# Side-chain swaps in a nanobody directed at a RidA family protein

Target, a RidA family protein from Alphaproteobacteria: MEKSNIQVKGIYPAKGYSHVVRTGPIVWTSGLVSHDVDGQIVGRGDIGAQVEQVYHNMKEALGTCGLDFSDVVKITMFATNILFRPAIMEARSRYFPTNPPASSFFVVTALSSANQLFEMEAMALAPE

Starting binder, a 121-residue nanobody: QVQLVESGGGLVQAGGSLRLSCAASGFTVGTYGSHWYRQAPGKEREWVAAIYSIGGSTHYADSVKGRFTISRDNAKNTVYLQMNSLKPEDTAVYYCNVVRVGDYDDVDNYWGQGTQVTVSA

The predicted pose of the binder on its target:
């Protein structure tokens, strides 16, 4: 089974890891955070804006394998404050309106930068 | 009991404006995320605009950016969609949607019955 390591051109650069790894029909993303193609934080202090940017980055990442949100089978979400949960679940409901993926949500003390409020990773399955 | 009632639809000439209202009862609209969707005849329902519960950030579908504005008036318990520079392709039934987030990852989606917007050439 072949393994492909992919850097996504439409999002912030990754150094020392891959944005996407594909093994056969299984696709894995790294944890995605609210930075733009220039590596700048989007939505400083604004959970809604950060969630939207993370979904934008996820769309770009899935797109490298010809997939979209309907191909996602598992998401894992991290937030730095429990008070962000309503905004995060609102977005989940909109981006996964039918047959939603398996879902985990955690509050953590911090992400890689103090300005990051939300992080999401996904596992997807390419159709045969 | 949660209810959403849309109003403000109608017939308008291309280039015109309409303001849709979504009156909420049974909950406080500022507590939850609010959305507008639309469905044209023979098409699937599509998302139009969102206003987040926290922070009040607004986001729009590419097809309506710069022309539509979602807003919320907590005192009137009402969500609005201001539609400017209307085009015939904006013709659809417009639905208000509110997402209630429960204690345990669960979500409840509430929908109004819709209001018709018709834009003539």
């Amino acid at each position: 089974m072949e393994k492909s390591n992919i850097q996504v051109k439409g999002i912030y650069p990754a150094k020392g890891y891959s944005h996407v790894v594909r093994t056969g029909p299984i696709v894995w993303t790294s944890g995605l955070v609210s930075h733009d193609v220039d590596g700048q934080i989007v939505g400083r202090g604004d959970i809604g804006a950060q969630v939207e940017q993370v979904y934008h980055n996820m769309k770009e990442a899935l797109g490298t394998c010809g997939l979209d949100f309907s191909d996602v089978v598992k998401i894992t979400m991290f937030a730095t404050n429990i008070l962000f949960r309503p905004a995060i679940m609102e977005a989940r409901s909109r981006y996964f309106p039918t047959n939603p993926p398996a879902s985990s949500f955690f509050v953590v003390t911090a992400l890689s930068s103090a300005n990051q409020l939300f992080e999401m990773e996904a596992m997807a399955l390419a159709p045969e | 009991q949660v209810q959403l009632v849309e109003s403000g639809g109608g017939l308008v000439q291309a280039g015109g404006s309409l303001r849709l209202s979504c009156a909420a009862s049974g909950f406080t609209v500022g507590t939850y995320g609010s959305h507008w969707y639309r469905q044209a005849p023979g098409k699937e329902r599509e998302w139009v605009a969102a206003i987040y519960s926290i922070g009040g950030s607004t986001h729009y579908a590419d097809s309506v950016k710069g022309r539509f504005t979602i807003s919320r008036d907590n005192a009137k318990n009402t969500v609005y969609l201001q539609m400017n520079s209307l085009k015939p392709e904006d013709t659809a039934v417009y639905y208000c949607n509110v997402v209630r987030v429960g204690d345990y990852d669960d979500v409840d989606n509430y929908w109004g019955q819709g209001t018709q917007v018709t834009v003539s050439a």

The site is mostly helical, spanning target Asp46 to Glu52 and Leu83 to Arg94. It mixes nonpolar residues such as Ile47, Pro86 and Ala87 with charged ones such as Glu52, Arg85 and Glu90. The binder meets it with all three complementarity-determining regions (CDRs) and framework Trp47. Numbering is sequential along each chain and follows no antibody scheme.

All structures and changes in binding are computed, not measured. Each round modifies the incumbent, the best design so far.

## Round 1: I54D+Y104S

The predicted affinity of the I54D+Y104S variant comes out behind that of the starting design. Binder Ile54, in CDR2, rests against target Ile47 and Pro86, while Tyr104 in CDR3 has no stable contact. The variant cannot be placed reliably. A carboxylate plausibly suits that nonpolar patch poorly, although either swap could contribute.

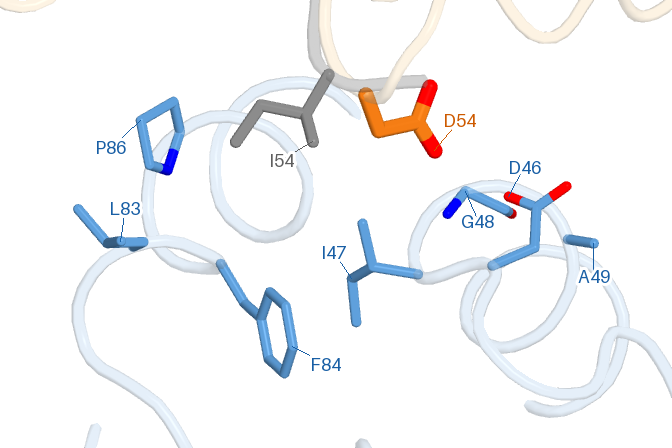
I54D overlaid on the earlier pose, with the old side chain gray, the new one orange and target residues, including Ile47 and Pro86, blue. These views use one predicted model apiece and draw its polar contacts as dashes; only those that persist from model to model count as bonds in the text.

## Round 2: H59R

Relative to the incumbent, H59R is predicted to bind far worse. Binder His59, in CDR2, lies against target Glu52. Arginine might seem a natural partner for glutamate, but the variant has no dependable modelled orientation. The position may depend more on the fit of a compact ring than on charge.

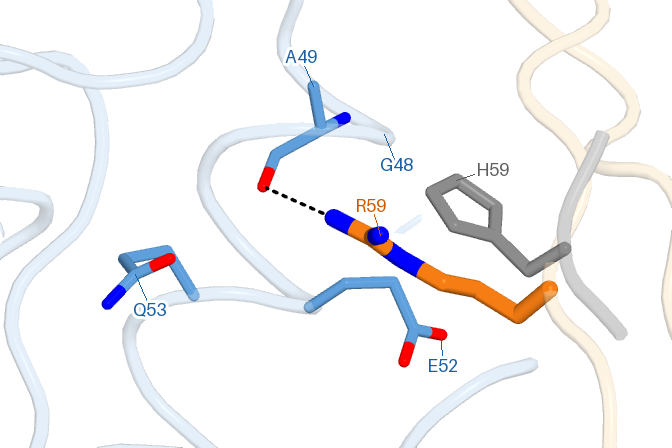
H59R beside target Gly48, Ala49, Glu52 and Gln53.

## Round 3: G33H

In the model, G33H is strongly unfavorable to binding. The backbone of binder Gly33, in CDR1, hydrogen-bonds to target Glu90, and with histidine the docking becomes uncertain. Glycine lets a backbone approach closely, so an added ring probably crowds this contact.

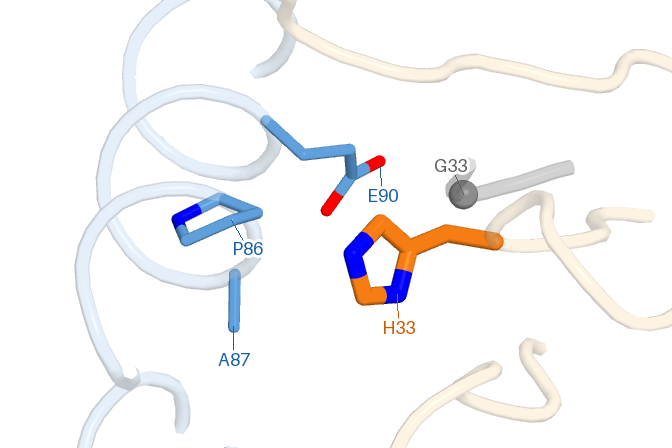
G33H with target Pro86, Ala87 and Glu90.

## Round 4: Y52I+Y104Q

Introducing Y52I+Y104Q sharply lowers predicted affinity. Binder Tyr52, in CDR2, covers target Gly48, Glu52, Ala87 and Ala91 and hydrogen-bonds to Glu52 and Arg94. The variant's contacts are unresolved, but isoleucine has neither the ring nor the hydroxyl. Since binder Tyr104 lacks a steady partner, Y52I is the likelier cause.

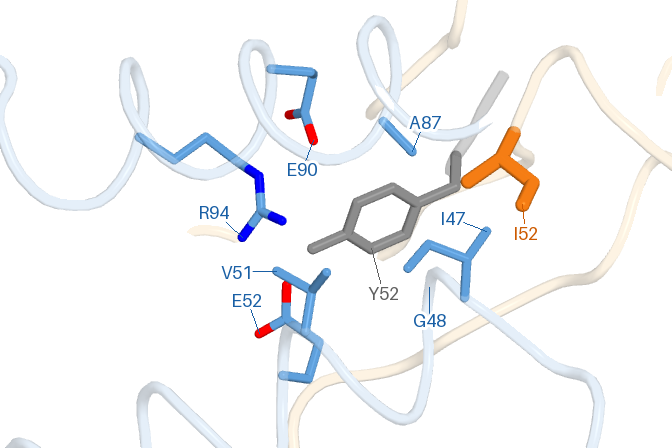
Y52I among target residues including Gly48, Glu52, Ala87 and Arg94.

## Round 5: I51V+S53R

With I51V+S53R in CDR2, the binder is expected to underperform the incumbent. Binder Ile51 only grazes target Glu90, whereas binder Ser53 hydrogen-bonds to it through backbone and side chain. No trustworthy complex emerges for the variant. Arginine may be too long to reproduce serine's close bonding, though its effect is not separated from that of I51V.

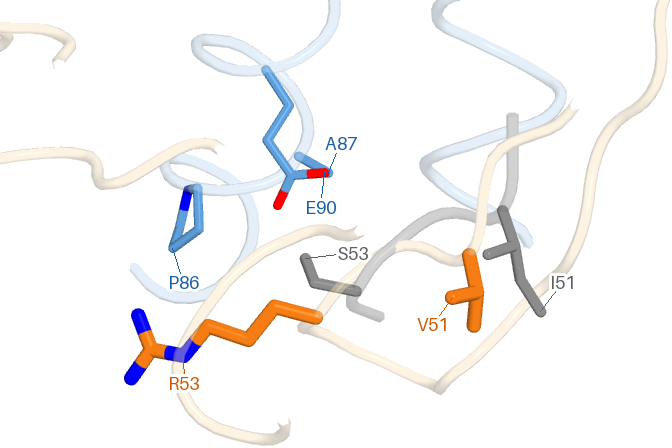
S53R and I51V near target Pro86, Ala87 and Glu90.

## Round 6: H35N

The computed affinity of the H35N variant, set against the incumbent, comes out far ahead. Binder His35, in CDR1, presses against target Arg94, which the smaller Asn35 scarcely reaches. Elsewhere, binder Tyr52 gains packing against target Glu90, and binder Ile54 loses it against target Ile47.

The contacts do not readily explain so large a gain. One possibility is that removing the ring relieves crowding near target Arg94 and lets the neighboring loops settle. H35N is carried forward.

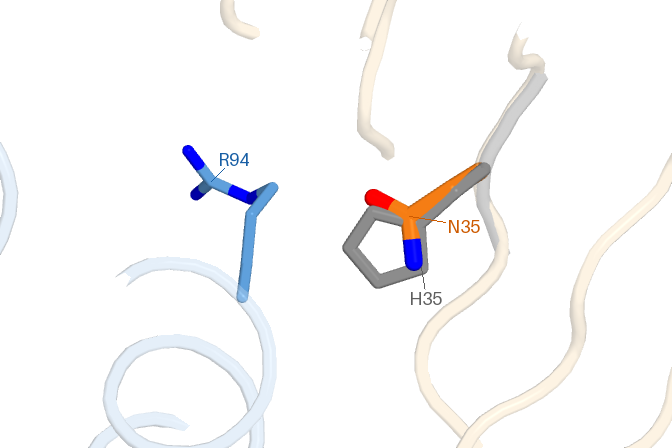
H35N next to target Arg94.

## Round 7: S57P

Relative to the new incumbent, S57P is predicted to bind worse. Binder Ser57, in CDR2, hydrogen-bonds to target Asp46, while proline merely brushes Asp46 and Gly48. Packing also disappears between binder Tyr52 and target Glu52, and between binder Val107 and target Ser93. Proline removes the hydroxyl and restricts the backbone, which may shift the wider interface.

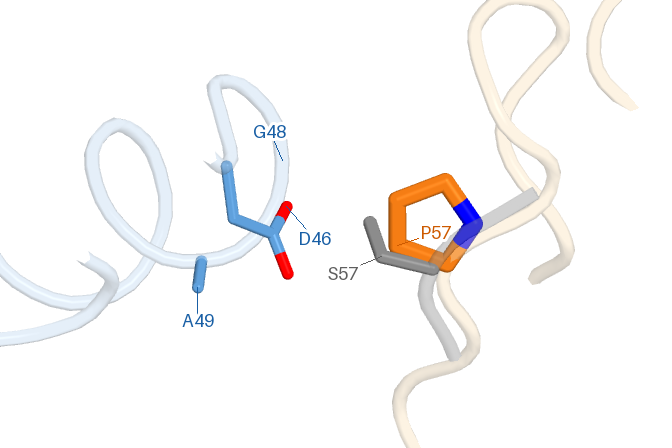
S57P with target Asp46, Gly48 and Ala49.

## Round 8: T31D+I54D

Placed in the incumbent, T31D+I54D is modelled as unfavorable to binding. Binder position 31, in CDR1, has no lasting contact before or after. Binder Ile54 now lies against target Leu83 and Pro86; its replacement touches target Ile47 but brings a negative charge close to Asp46. Repulsion and lost nonpolar packing would also fit round 1, although I54D is not isolated in either case.

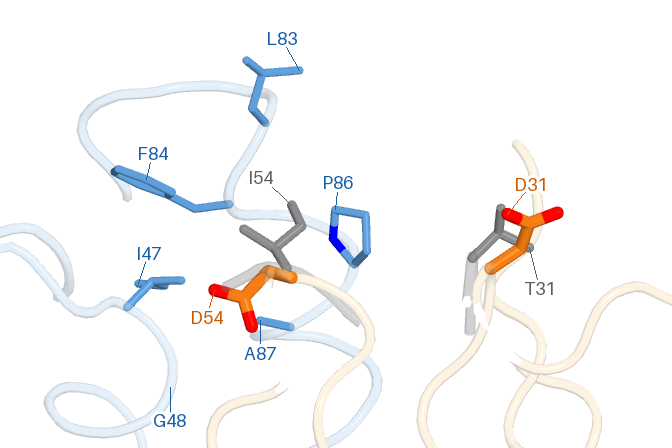
I54D and T31D, with target residues including Ile47, Leu83 and Pro86.

## Round 9: G33K+G102E

Introducing G33K+G102E greatly reduces computed affinity. Both binder glycines form backbone hydrogen bonds, Gly33 to target Glu90 and Gly102, in CDR3, to target Arg85. The new charges look complementary to those partners, yet the variant finds no convincing placement. Crowding at position 33 would agree with round 3, while the share due to G102E is unknown.

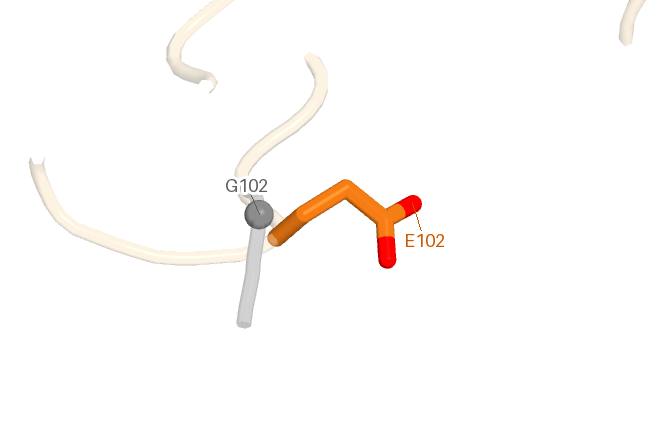
G102E overlaid on the earlier pose, with no target residue near enough to draw.

## Round 10: Y52R+D103G

With Y52R+D103G in place, the binder is predicted to fall far short of the incumbent. Binder Tyr52 bridges both stretches of the site, whereas Asp103 in CDR3 only skims target Arg85. The new contacts cannot be assigned. Arginine could in principle pair with target Glu52, but it probably cannot replace the aromatic ring against Gly48, Ala87 and Ala91.

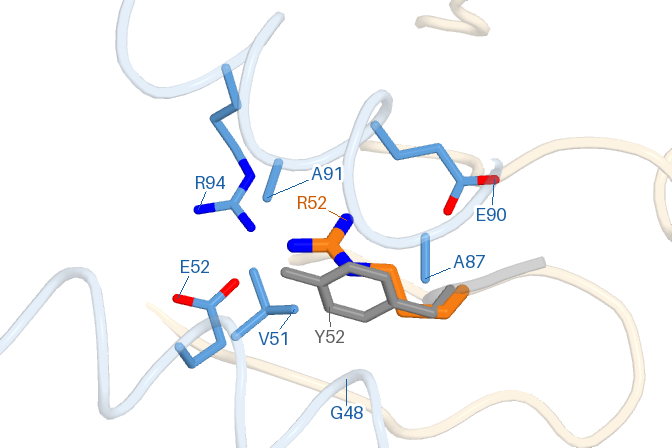
Y52R overlaid on the earlier pose, with target residues including Glu52, Ala87, Glu90 and Arg94.

## Round 11: Y32R+G33L

The predicted affinity of the Y32R+G33L variant comes out far behind the incumbent's. In CDR1, Tyr32 has marginal contact with target Glu90, the backbone partner of binder Gly33. The variant's position on the target is unclear. Histidine, lysine and leucine at position 33 all accompany large losses, suggesting that bulk is the problem, though Y32R may add to it.

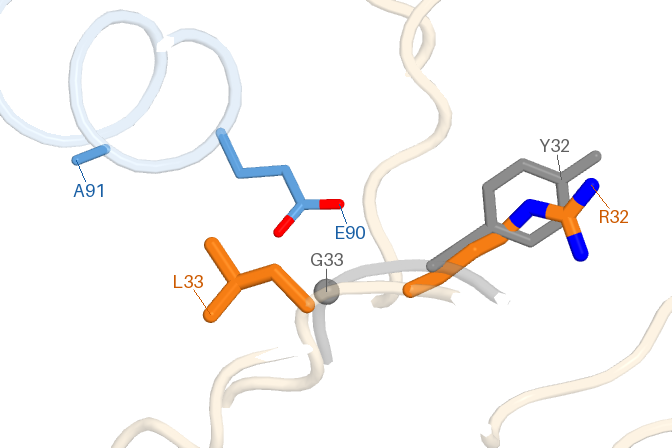
G33L and Y32R near target Glu90 and Ala91.

## Round 12: S53Y+H59K

Relative to the incumbent, S53Y+H59K is expected to bind far worse. Binder Ser53 hydrogen-bonds to target Glu90, and binder His59 now hydrogen-bonds to target Glu52 as well as lying against it. Modelling gives no reliable arrangement for the variant. A bulky tyrosine and a flexible lysine could each disturb one of these glutamate contacts.

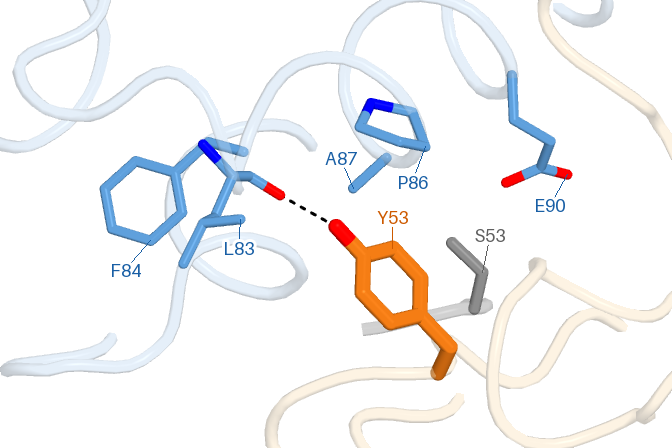
S53Y with target Leu83, Phe84, Pro86, Ala87 and Glu90.

## Round 13: I54W+H59K

The calculation finds I54W+H59K strongly unfavorable to binding. At binder position 54, tryptophan keeps contact with target Leu83 and adds Ile47 and Phe84, but leaves Pro86. Binder Lys59 still lies against target Glu52, without histidine's hydrogen bond. Every variant with a long basic residue at 59 fares much worse, which casts suspicion on H59K, but the tryptophan may also be too large.

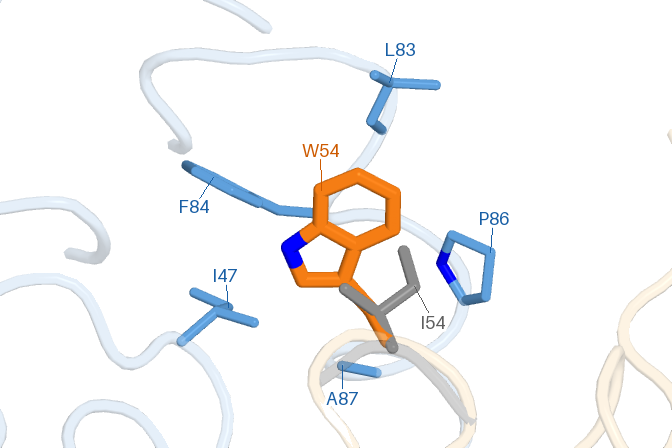
I54W beside target Ile47, Leu83, Phe84, Pro86 and Ala87.

## Round 14: Y52N+D103Q

Introducing Y52N+D103Q steeply lowers predicted affinity. The packing and hydrogen bonds of binder Tyr52 give way to faint contact with target Gly48, Ala87 and Glu90. Binder Gln103, like the aspartate, hardly reaches target Arg85. Binder His59 gains contact with target Gly48, but binder Val107 and Asn109 both release target Ser93. Together with rounds 4 and 10, this suggests that the tyrosine anchors the interface.

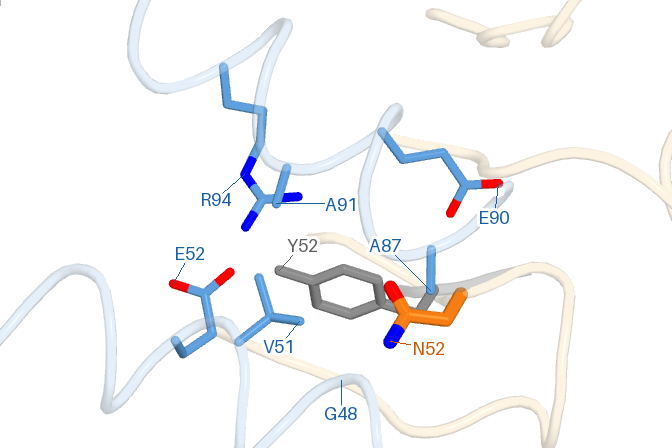
Y52N among target residues including Gly48, Glu52, Ala87 and Glu90.

## Round 15: I54V+G102K

With I54V+G102K in place, the binder is predicted to outbind the incumbent. Where binder Ile54 meets target Leu83 and Pro86, the shorter valine meets Ile47, Pro86 and Ala87. Binder Lys102 retains the backbone hydrogen bond to target Arg85 and shows no new contact, while binder Val107 loses its packing against target Ser93. Valine may fit the nonpolar patch more neatly, but neither swap can be credited alone. Both are carried forward.

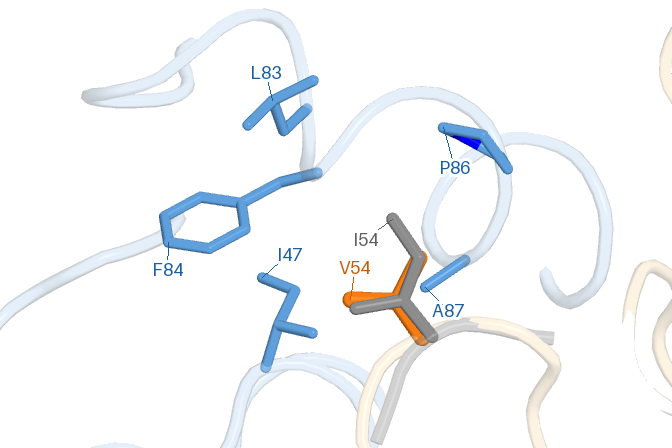
I54V beside target Ile47, Leu83, Phe84, Pro86 and Ala87.

## Round 16: D105N

The computed affinity of the D105N variant comes out about even with the incumbent's. Binder Asp105, in CDR3, at this stage forms a salt bridge with target Arg92, and asparagine makes a backbone hydrogen bond to the same residue. The charge seems dispensable, perhaps because the new bond compensates. The incumbent is retained.

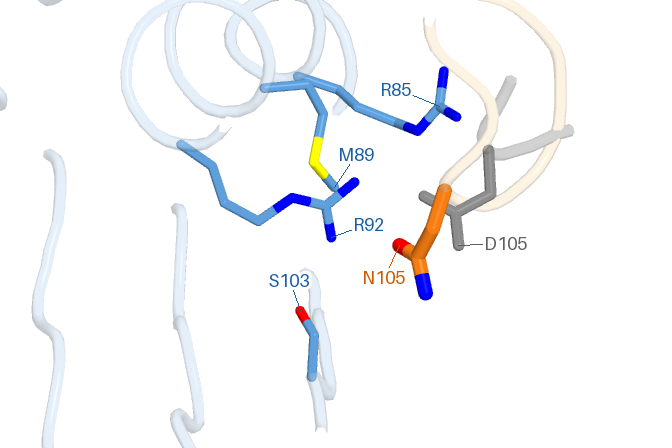
D105N with target Arg85, Met89, Arg92 and Ser103.

## The resulting design: H35N+I54V+G102K

Best design overall: QVQLVESGGGLVQAGGSLRLSCAASGFTVGTYGSNWYRQAPGKEREWVAAIYSVGGSTHYADSVKGRFTISRDNAKNTVYLQMNSLKPEDTAVYYCNVVRVKDYDDVDNYWGQGTQVTVSA

It is predicted to bind far better than the starting nanobody, with moderate confidence in the modelled interface.

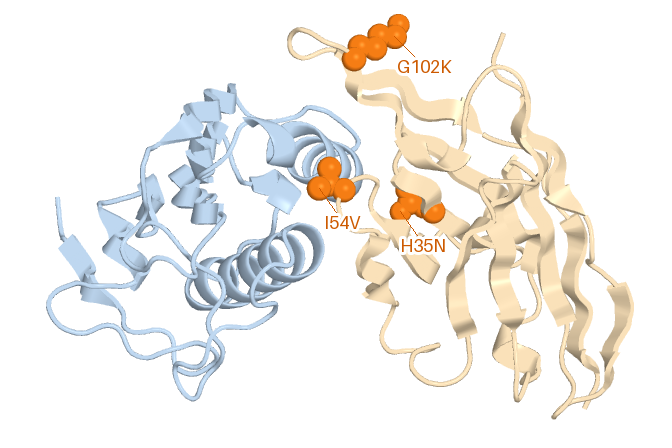
The final complex, with the target pale blue, the binder pale orange and the side chains from H35N+I54V+G102K as orange spheres.

## What the target wants from a binder

The predictions favor an interface centered on binder Tyr52, which packs across the site and hydrogen-bonds to target Glu52 and Arg94. Around target Glu90 they favor small residues that bond at close range, namely binder Gly33 and Ser53. Binder Ser57 supplies a hydroxyl for target Asp46, and binder His59 a compact ring against target Glu52.

Asparagine in place of histidine at binder position 35, beside target Arg94, is the only predicted gain traced to a single swap. Position 54 appears to suit a modest nonpolar side chain facing target Ile47, Pro86 and Ala87. CDR3 seems more tolerant, accepting lysine at 102 alongside Val54, and either aspartate or asparagine at 105.

The predictions argue against replacing binder Tyr52, adding bulk at 33 or 53, or placing aspartate at 54, proline at 57 or a long basic residue at 59, though several of these inferences rest on paired swaps. Near this target's glutamates, they favor close fit and preserved hydrogen bonds over added positive charge.